Interviewer: Which surface does this antibody Fv cover?

Designer: A patch of helices, strands and loops, rich in aspartate and arginine, on a response regulator receiver protein from Virgisporangium. All structures and binding outcomes here are computed, not measured.

Interviewer: The target is: MSRIVTMDGSPELAAELADVLPRQWRMSTDDPRWVDAIVLVRPDRMRVKRTRAEYPDTPILALVDHDAPVAEVVGVLEAGADACVRDGRPDLVGDHLRAYSGNTPRRFSAA

The starting design is: VH: QVQLQQSGAELVKPGASVKLSCKASGYGSTKGPINWVRQRPEQGLEWIGWIVLRNGVTQYNEKFKGKATLTTDTSSSTAYMQLSRLTSEDSAVYFCARYKLVSVLGYWGQGTLVTVSA VL: DIVMTQSPATLSVTPGDRVSLSCRASQSIGSKLHWYQQKSHESPRLLIKYSKTLASGIPSRFSGSGSGSDFTLSINSVEPEDVGVYYCQNTLQDPPTFGAGTKLELK

Co-folded model of the target and the binder:
């Protein structure tokens, strides 16, 4: 069964992600009914908080710059991101999505 | 197919308050934030803030803190914006809008005209 | 706040003209720039997202270009129905900010 990922980022990065998606994953259409994961490219803390408020149970991955300070990484995780990926590497995003495919990823500690 | 229905035009005196509503309807379990945007004649669009229907969490543009207060009625899927201590500078059309994706406002209400007349 | 500056303020055109509308950000916003169209007495409508991607149902005569701080909305053959105001919006940070708009009108 296909899983849908949406990205708040550049068209170039979205195309790169599409090229490395695991087989069961597809990039979202313009108006998807459901989203199984969300990728935020260089979000500020407020964008992460808003996205978590909008999608309380959906995995959120934050992509940050290679040289992002540790405080920035901690901040996006505290705001509600489930993972933070440096360098904006699409292959690493694909690896995280692969991990979500088998389980209900949002509730790791509550399972 | 999200639809946003806003309350009707308001004509009010300076110093008064007005409460505008935005009822969300359409498909299913969509619970995302309702955004509010002001459009004054000649001044374009100004983002006021958002409120999450499910739990009332808000974020305000600093410019509008003290002027606008956002609330919700979760049972009716309705967001409210109260505008306080109105002056002629508050005369505008006020829109509500929802994100279609994470950051793009793809669903807009029809707008509510507020006229503040001395 | 990130200031979005649109030019020209008004553009008078004849159907069939090729036109370009400019939007400049006060700092780099990457590709987090979106374009909206607002016709008289209507709500804004999304035209282009992320600088270059047409929204669903938008005619192909519309196109967007640019990244960083300089962006352009182009209409390659203006139709009478394109009259209205065009706004750019930055979404690099919350809260987002809009430009003042460019009014497109017929001669």

Numbering is sequential along each chain. H: and L: mark the heavy and light chains; unprefixed residues are the target's. Would L:Y50R with L:S56P loosen the grip?

Designer: Yes, greatly, by prediction. In CDR-L2, L:Tyr50 hydrogen-bonds to Asp8 and lies against Gly9 and Pro11, while the L:Ser56 backbone bonds to Asp30. The mutant has no reliable pose to explain the loss, so the starting design stays.

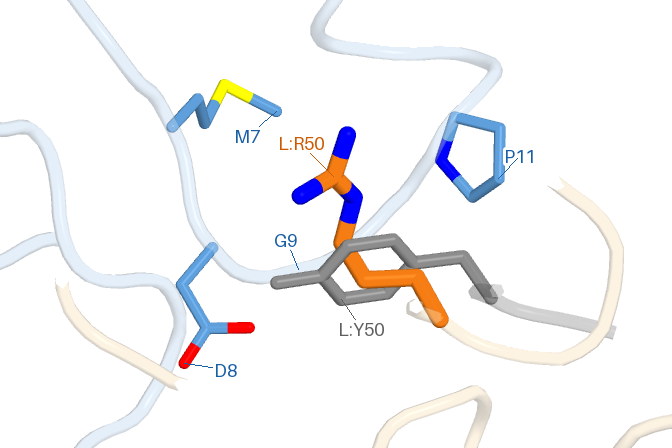
L:Y50R near Asp8, Gly9 and Pro11, with old side chains gray, new ones orange and target residues blue. In every panel, a dashed line is a polar contact in that particular model; the text goes by what most predictions agree on, which may be fewer bonds.

Interviewer: How do L:G30Y, L:S51A and L:A55E affect the bound state?

Designer: They stabilise it in the model, making this the best design so far. L:Tyr30 in CDR-L1 reaches Arg42, where glycine made no lasting contact. Neither CDR-L2 edit holds the target, and framework L:Lys49 loses its Asp30 salt bridge. The ring plausibly helps, though it isn't tested alone.

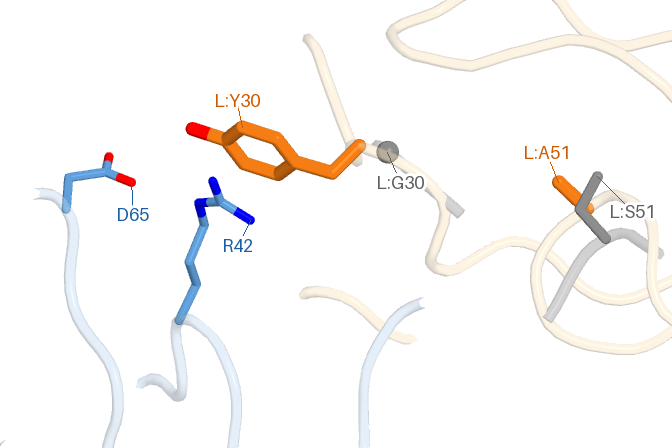
L:G30Y and L:S51A, shown with Arg42 and Asp65.

Interviewer: In brief, what's the effect of H:S103D with L:Y50E?

Designer: Strongly negative, as predicted, so neither is kept. H:Ser103 in CDR-H3 and L:Tyr50 both hydrogen-bond to Asp8, which two acids would probably repel. The pose shifts: H:Asp103 pairs with Arg50 but nears Asp44, and L:Glu50 only grazes Arg47.

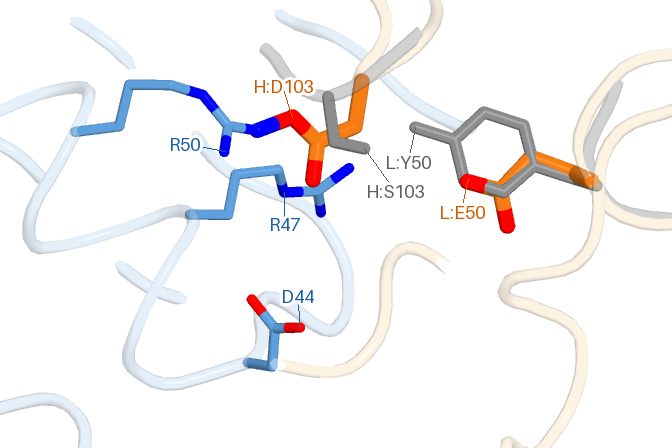
L:Y50E and H:S103D with Asp44, Arg47 and Arg50, the old binder overlaid on the new pose.

Interviewer: Do H:P33S and L:K32Y make a weaker binder?

Designer: No, a stronger one is predicted, and it becomes the best design so far. In CDR-H1, proline's packing on Arg50 and Glu54 gives way to serine's hydrogen bonds with Glu54. In CDR-L1, lysine formed a salt bridge with Asp8 but sat near positive Arg47. Tyrosine keeps the Val41 backbone bond, bonds to Arg47 and the Asp8 backbone, and lies against Gly9. A neutral ring may suit these mixed charges better.

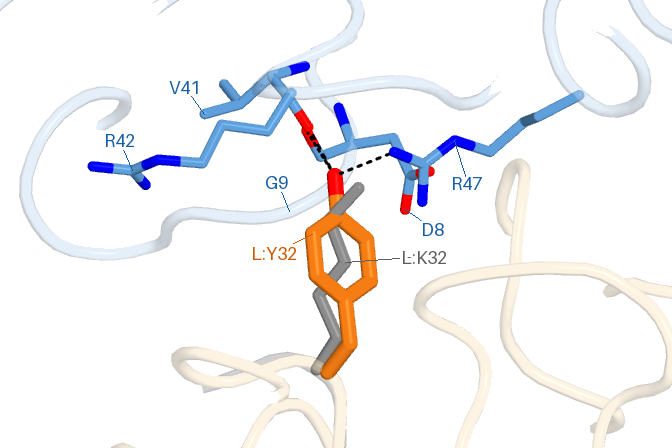
L:K32Y among Asp8, Gly9, Val41, Arg42 and Arg47.

Interviewer: Could H:W50T with H:Y107E boost affinity?

Designer: No, predicted binding falls, and both are dropped. H:Trp50 in CDR-H2 rests on Arg50, which threonine hardly reaches. At the end of CDR-H3, glutamate forfeits tyrosine's hydrogen bond to Asp31. Either loss could matter.

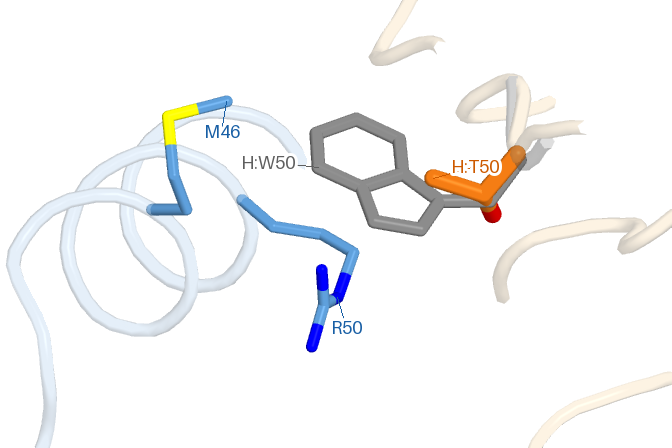
H:W50T beside Met46 and Arg50.

Interviewer: Do H:Y27W and H:N55Y undermine the best design so far?

Designer: No, the mutant keeps pace in the model, without replacing it. Tryptophan in CDR-H1 lies on Arg33 as tyrosine did. In CDR-H2, H:Tyr55 trades a hydrogen bond to the Ala53 backbone for packing on Ala53 and Pro56, apparently an even exchange.

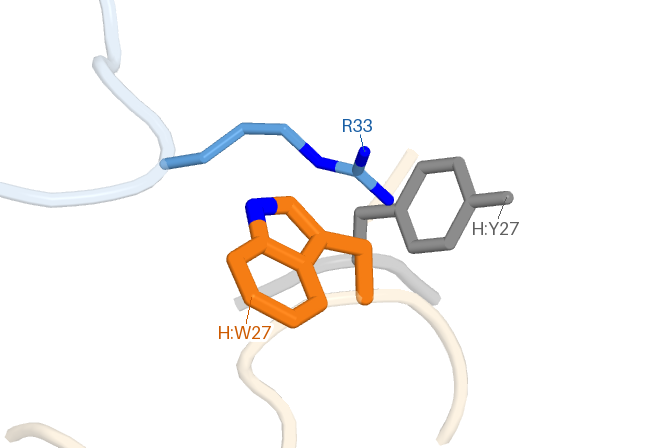
H:Y27W beside Arg33.

Interviewer: Would a mutant with H:Q59G and L:Y50G lose grip?

Designer: No, its predicted grip is about the same; it isn't adopted. Glycines give up most of CDR-H2's contact with Met46 through H:Gln59, and L:Tyr50's hold on Asp8, Gly9 and Pro11. New contacts from H:Val57 and H:Thr58 to Lys49 may compensate. So L:Tyr50 seems dispensable here.

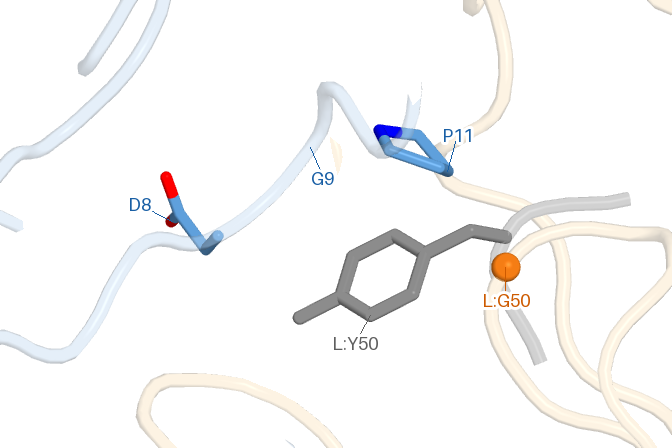
L:Y50G beside Asp8, Gly9 and Pro11.

Interviewer: What do H:Y27R and L:Y30L do to the bound state?

Designer: They leave its computed stability much as it was, and neither is kept. Leucine takes over tyrosine's packing on Arg42, suggesting that aromaticity is optional. H:Arg27 swaps packing for a like charge near Arg33, at little apparent cost.

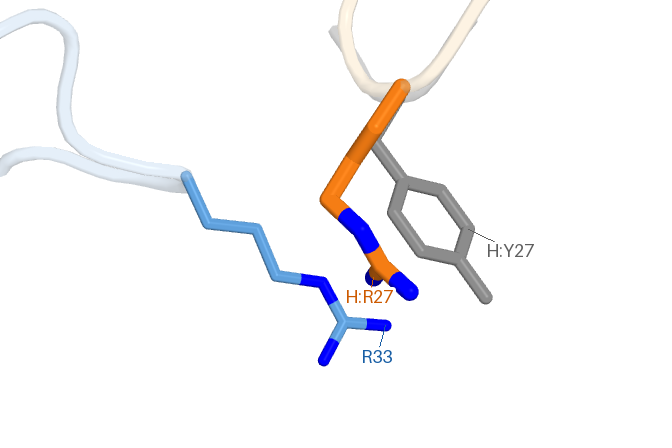
H:Y27R beside Arg33.

Interviewer: And the effect of H:R54S, H:Y107E and L:L92A?

Designer: Negative, by prediction, so they're discarded. Serine in CDR-H2 loses arginine's contact with Pro56, and H:Glu107 confronts Asp31 with a like charge instead of a hydrogen bond. CDR-L3's leucine only skimmed the target, as does alanine. Both mutants with H:Glu107 decline, though it never appears alone.

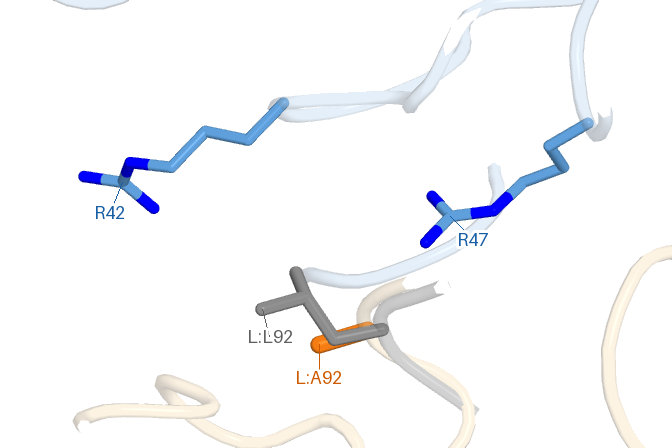
L:L92A near Arg42 and Arg47.

Interviewer: Do H:K100A, L:Y30N and L:Y32S weaken the binder?

Designer: Yes, its predicted binding is far weaker, and none is kept. CDR-H3 loses the salt bridge from H:Lys100 to Asp30. L:Asn30 scarcely reaches Arg42, and L:Ser32 gives up tyrosine's network around Asp8, Gly9, Val41 and Arg47. The shorter side chains probably leave too much surface uncovered.

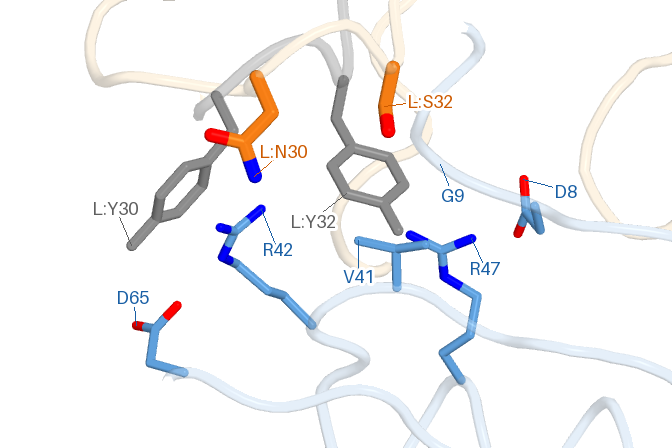
L:Y32S and L:Y30N with Asp8, Gly9, Val41, Arg42 and Arg47.

Interviewer: Could H:L101V with H:Y107S raise affinity?

Designer: No, it's expected to stay level, so the best design so far stands. In CDR-H3, valine touches Thr29 where leucine touched Asp30. H:Ser107 loses the Asp31 hydrogen bond, so that loss alone seems not to explain the glutamate mutants.

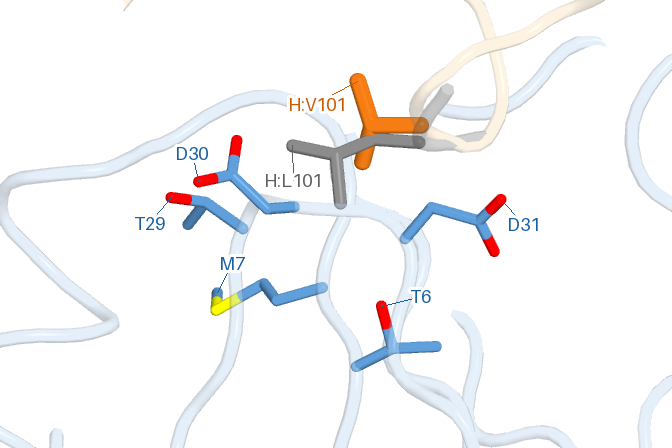
H:L101V near Thr29, Asp30 and Asp31.

Interviewer: Do H:R54T, H:Y99M and L:Y30R undermine what already works?

Designer: Yes, severely in the model, and all are dropped. Threonine loses Pro56, while methionine in CDR-H3 keeps tyrosine's contact with Arg50. L:Arg30 still lies against Arg42 but sets positive against positive, and CDR-L3 loses contacts with Asp44. Repulsion is a plausible contributor.

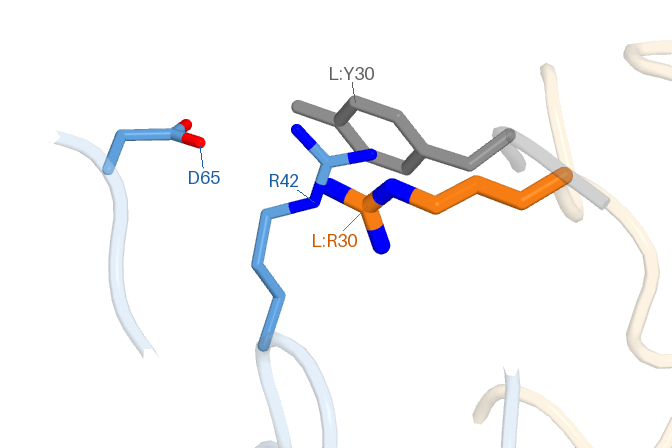
L:Y30R near Arg42 and Asp65.

Interviewer: Would H:S103D with H:Y107L loosen the grip?

Designer: Yes, the predicted grip loosens, so neither stays. H:Asp103 gains a salt bridge to Arg47, but faces Asp8 with a like charge where serine hydrogen-bonded. L:Tyr50 also loses its Asp8 bond, and H:Leu107 lets go of Asp31. Nearby arginine apparently doesn't make this a good place for an acid.

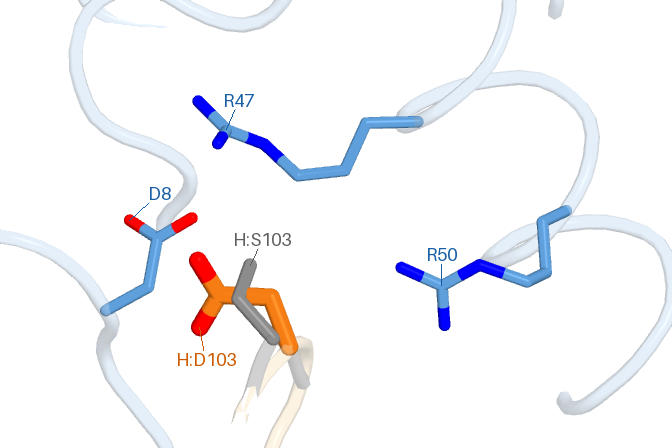
H:S103D among Asp8, Arg47 and Arg50.

Interviewer: How does the bound state respond to H:S33A and L:D94Y?

Designer: It's predicted to be destabilised, and both are discarded. Alanine keeps the backbone bond to Glu54 but lacks serine's side-chain bond. In CDR-L3, tyrosine removes a like charge near Asp44 and adds contacts with Arg47 and Arg50, while H:Val102 loses Arg47. With such mixed changes, the contacts don't settle why.

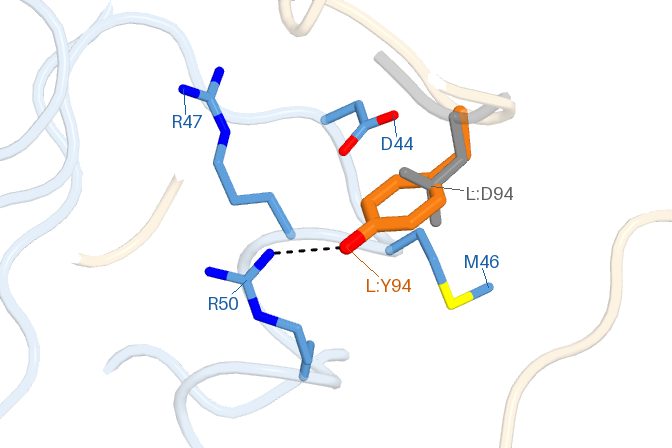
L:D94Y with Asp44, Met46, Arg47 and Arg50.

Interviewer: Briefly, what's the effect of H:S103R, L:Y50L and L:D94Y?

Designer: Strongly negative in the prediction; none is kept. The edits replace side chains that bond to Asp8, plus the aspartate beside Asp44 and Met46. Arginine might crowd serine's space near Arg47 and Arg50, but without a dependable pose that's conjecture.

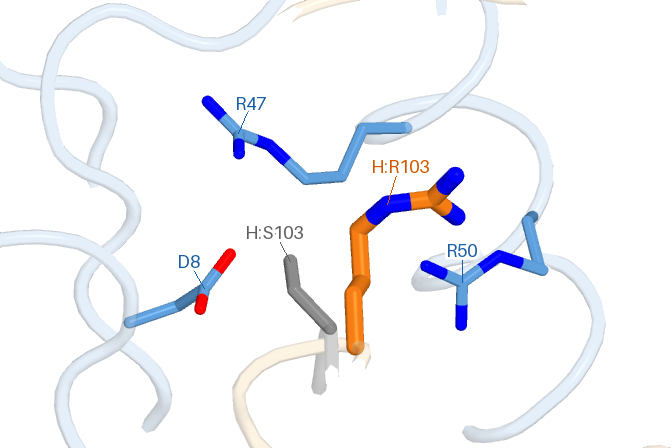
H:S103R with Asp8, Arg47 and Arg50, the mutant overlaid on the earlier design's pose.

Interviewer: Do H:Y99E and H:L101F make it a weaker binder?

Designer: Yes, weaker by prediction, so they're dropped. Glutamate replaces packing on Arg50 with a salt bridge, but also approaches negative Glu54. Phenylalanine leaves leucine's spot on Asp30 for Thr6, Met7, Asp8, Ile38 and Tyr55. Extra contact needn't mean a better fit.

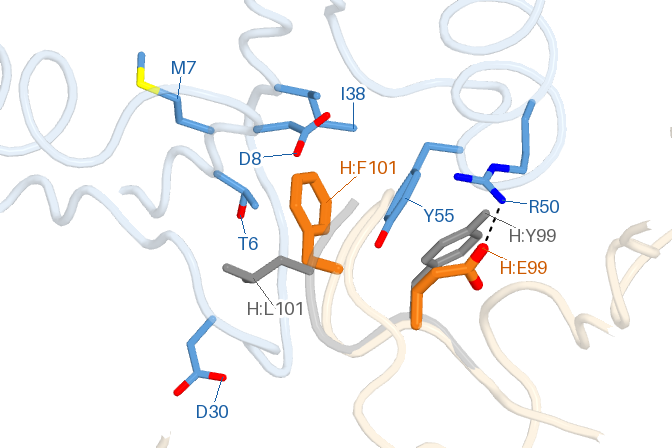
H:L101F and H:Y99E with Thr6, Met7, Asp8, Ile38, Arg50 and Tyr55.

Interviewer: Could H:L101G with L:T53M boost affinity?

Designer: Yes, predicted binding improves, and both are kept. Glycine gives up leucine's contact with Asp30 and bonds to Asp31 through its backbone, while H:Lys100 settles against Asp30, perhaps because the loop can sit closer. In CDR-L2, methionine packs against Pro11, which threonine only brushed. The gain comes despite L:Tyr32 losing Arg47, and either edit could be responsible.

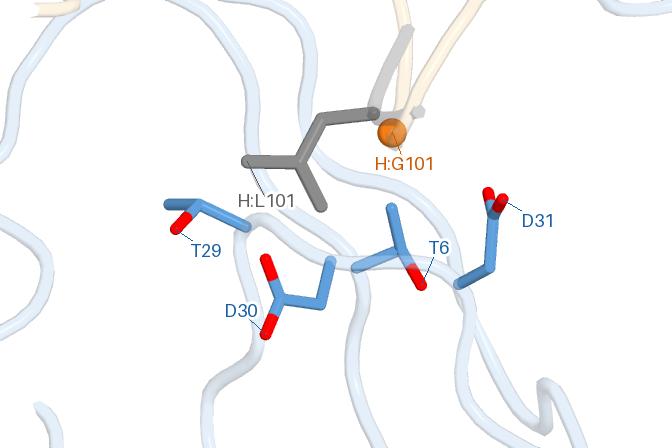
H:L101G near Thr29, Asp30 and Asp31.

Interviewer: Which design is best overall?

Designer: That one, with a confidently modelled interface and far better predicted binding than the start. It carries H:P33S, H:L101G, L:G30Y, L:K32Y, L:S51A, L:T53M and L:A55E.

Its sequence is: VH: QVQLQQSGAELVKPGASVKLSCKASGYGSTKGSINWVRQRPEQGLEWIGWIVLRNGVTQYNEKFKGKATLTTDTSSSTAYMQLSRLTSEDSAVYFCARYKGVSVLGYWGQGTLVTVSA VL: DIVMTQSPATLSVTPGDRVSLSCRASQSIYSYLHWYQQKSHESPRLLIKYAKMLESGIPSRFSGSGSGSDFTLSINSVEPEDVGVYYCQNTLQDPPTFGAGTKLELK

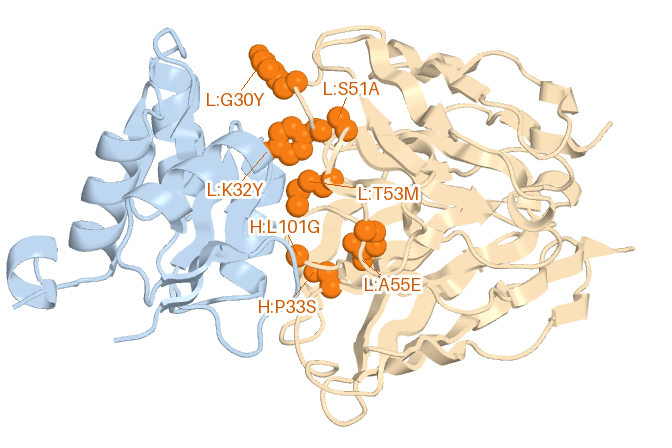
The whole final complex, target pale blue and binder pale orange, with side chains that differ from the start as orange spheres.

Interviewer: What does this target want from a binder?

Designer: The predictions favor mostly neutral side chains against its mixed charges, though the edits came in groups, so individual roles are inferred. Around Asp8, they favor a small hydrogen-bonding H:Ser103, H:Val102 packed alongside, and L:Tyr32 spanning Gly9 and Val41. Arg50 suits the rings of H:Trp50 and H:Tyr99, Arg42 a bulky uncharged residue such as L:Tyr30 or leucine, and Pro11 the hydrophobic L:Met53. Glu54 suits a donor such as H:Ser33, while H:Lys100 and H:Gly101 cover Asp30 and Asp31.

They disfavor acids in place of H:Tyr99, H:Ser103 or H:Tyr107, arginine facing Arg42, and shrinking both CDR-L1 tyrosines along with H:Lys100. Above all, avoid adding a salt bridge that also brings a like charge close.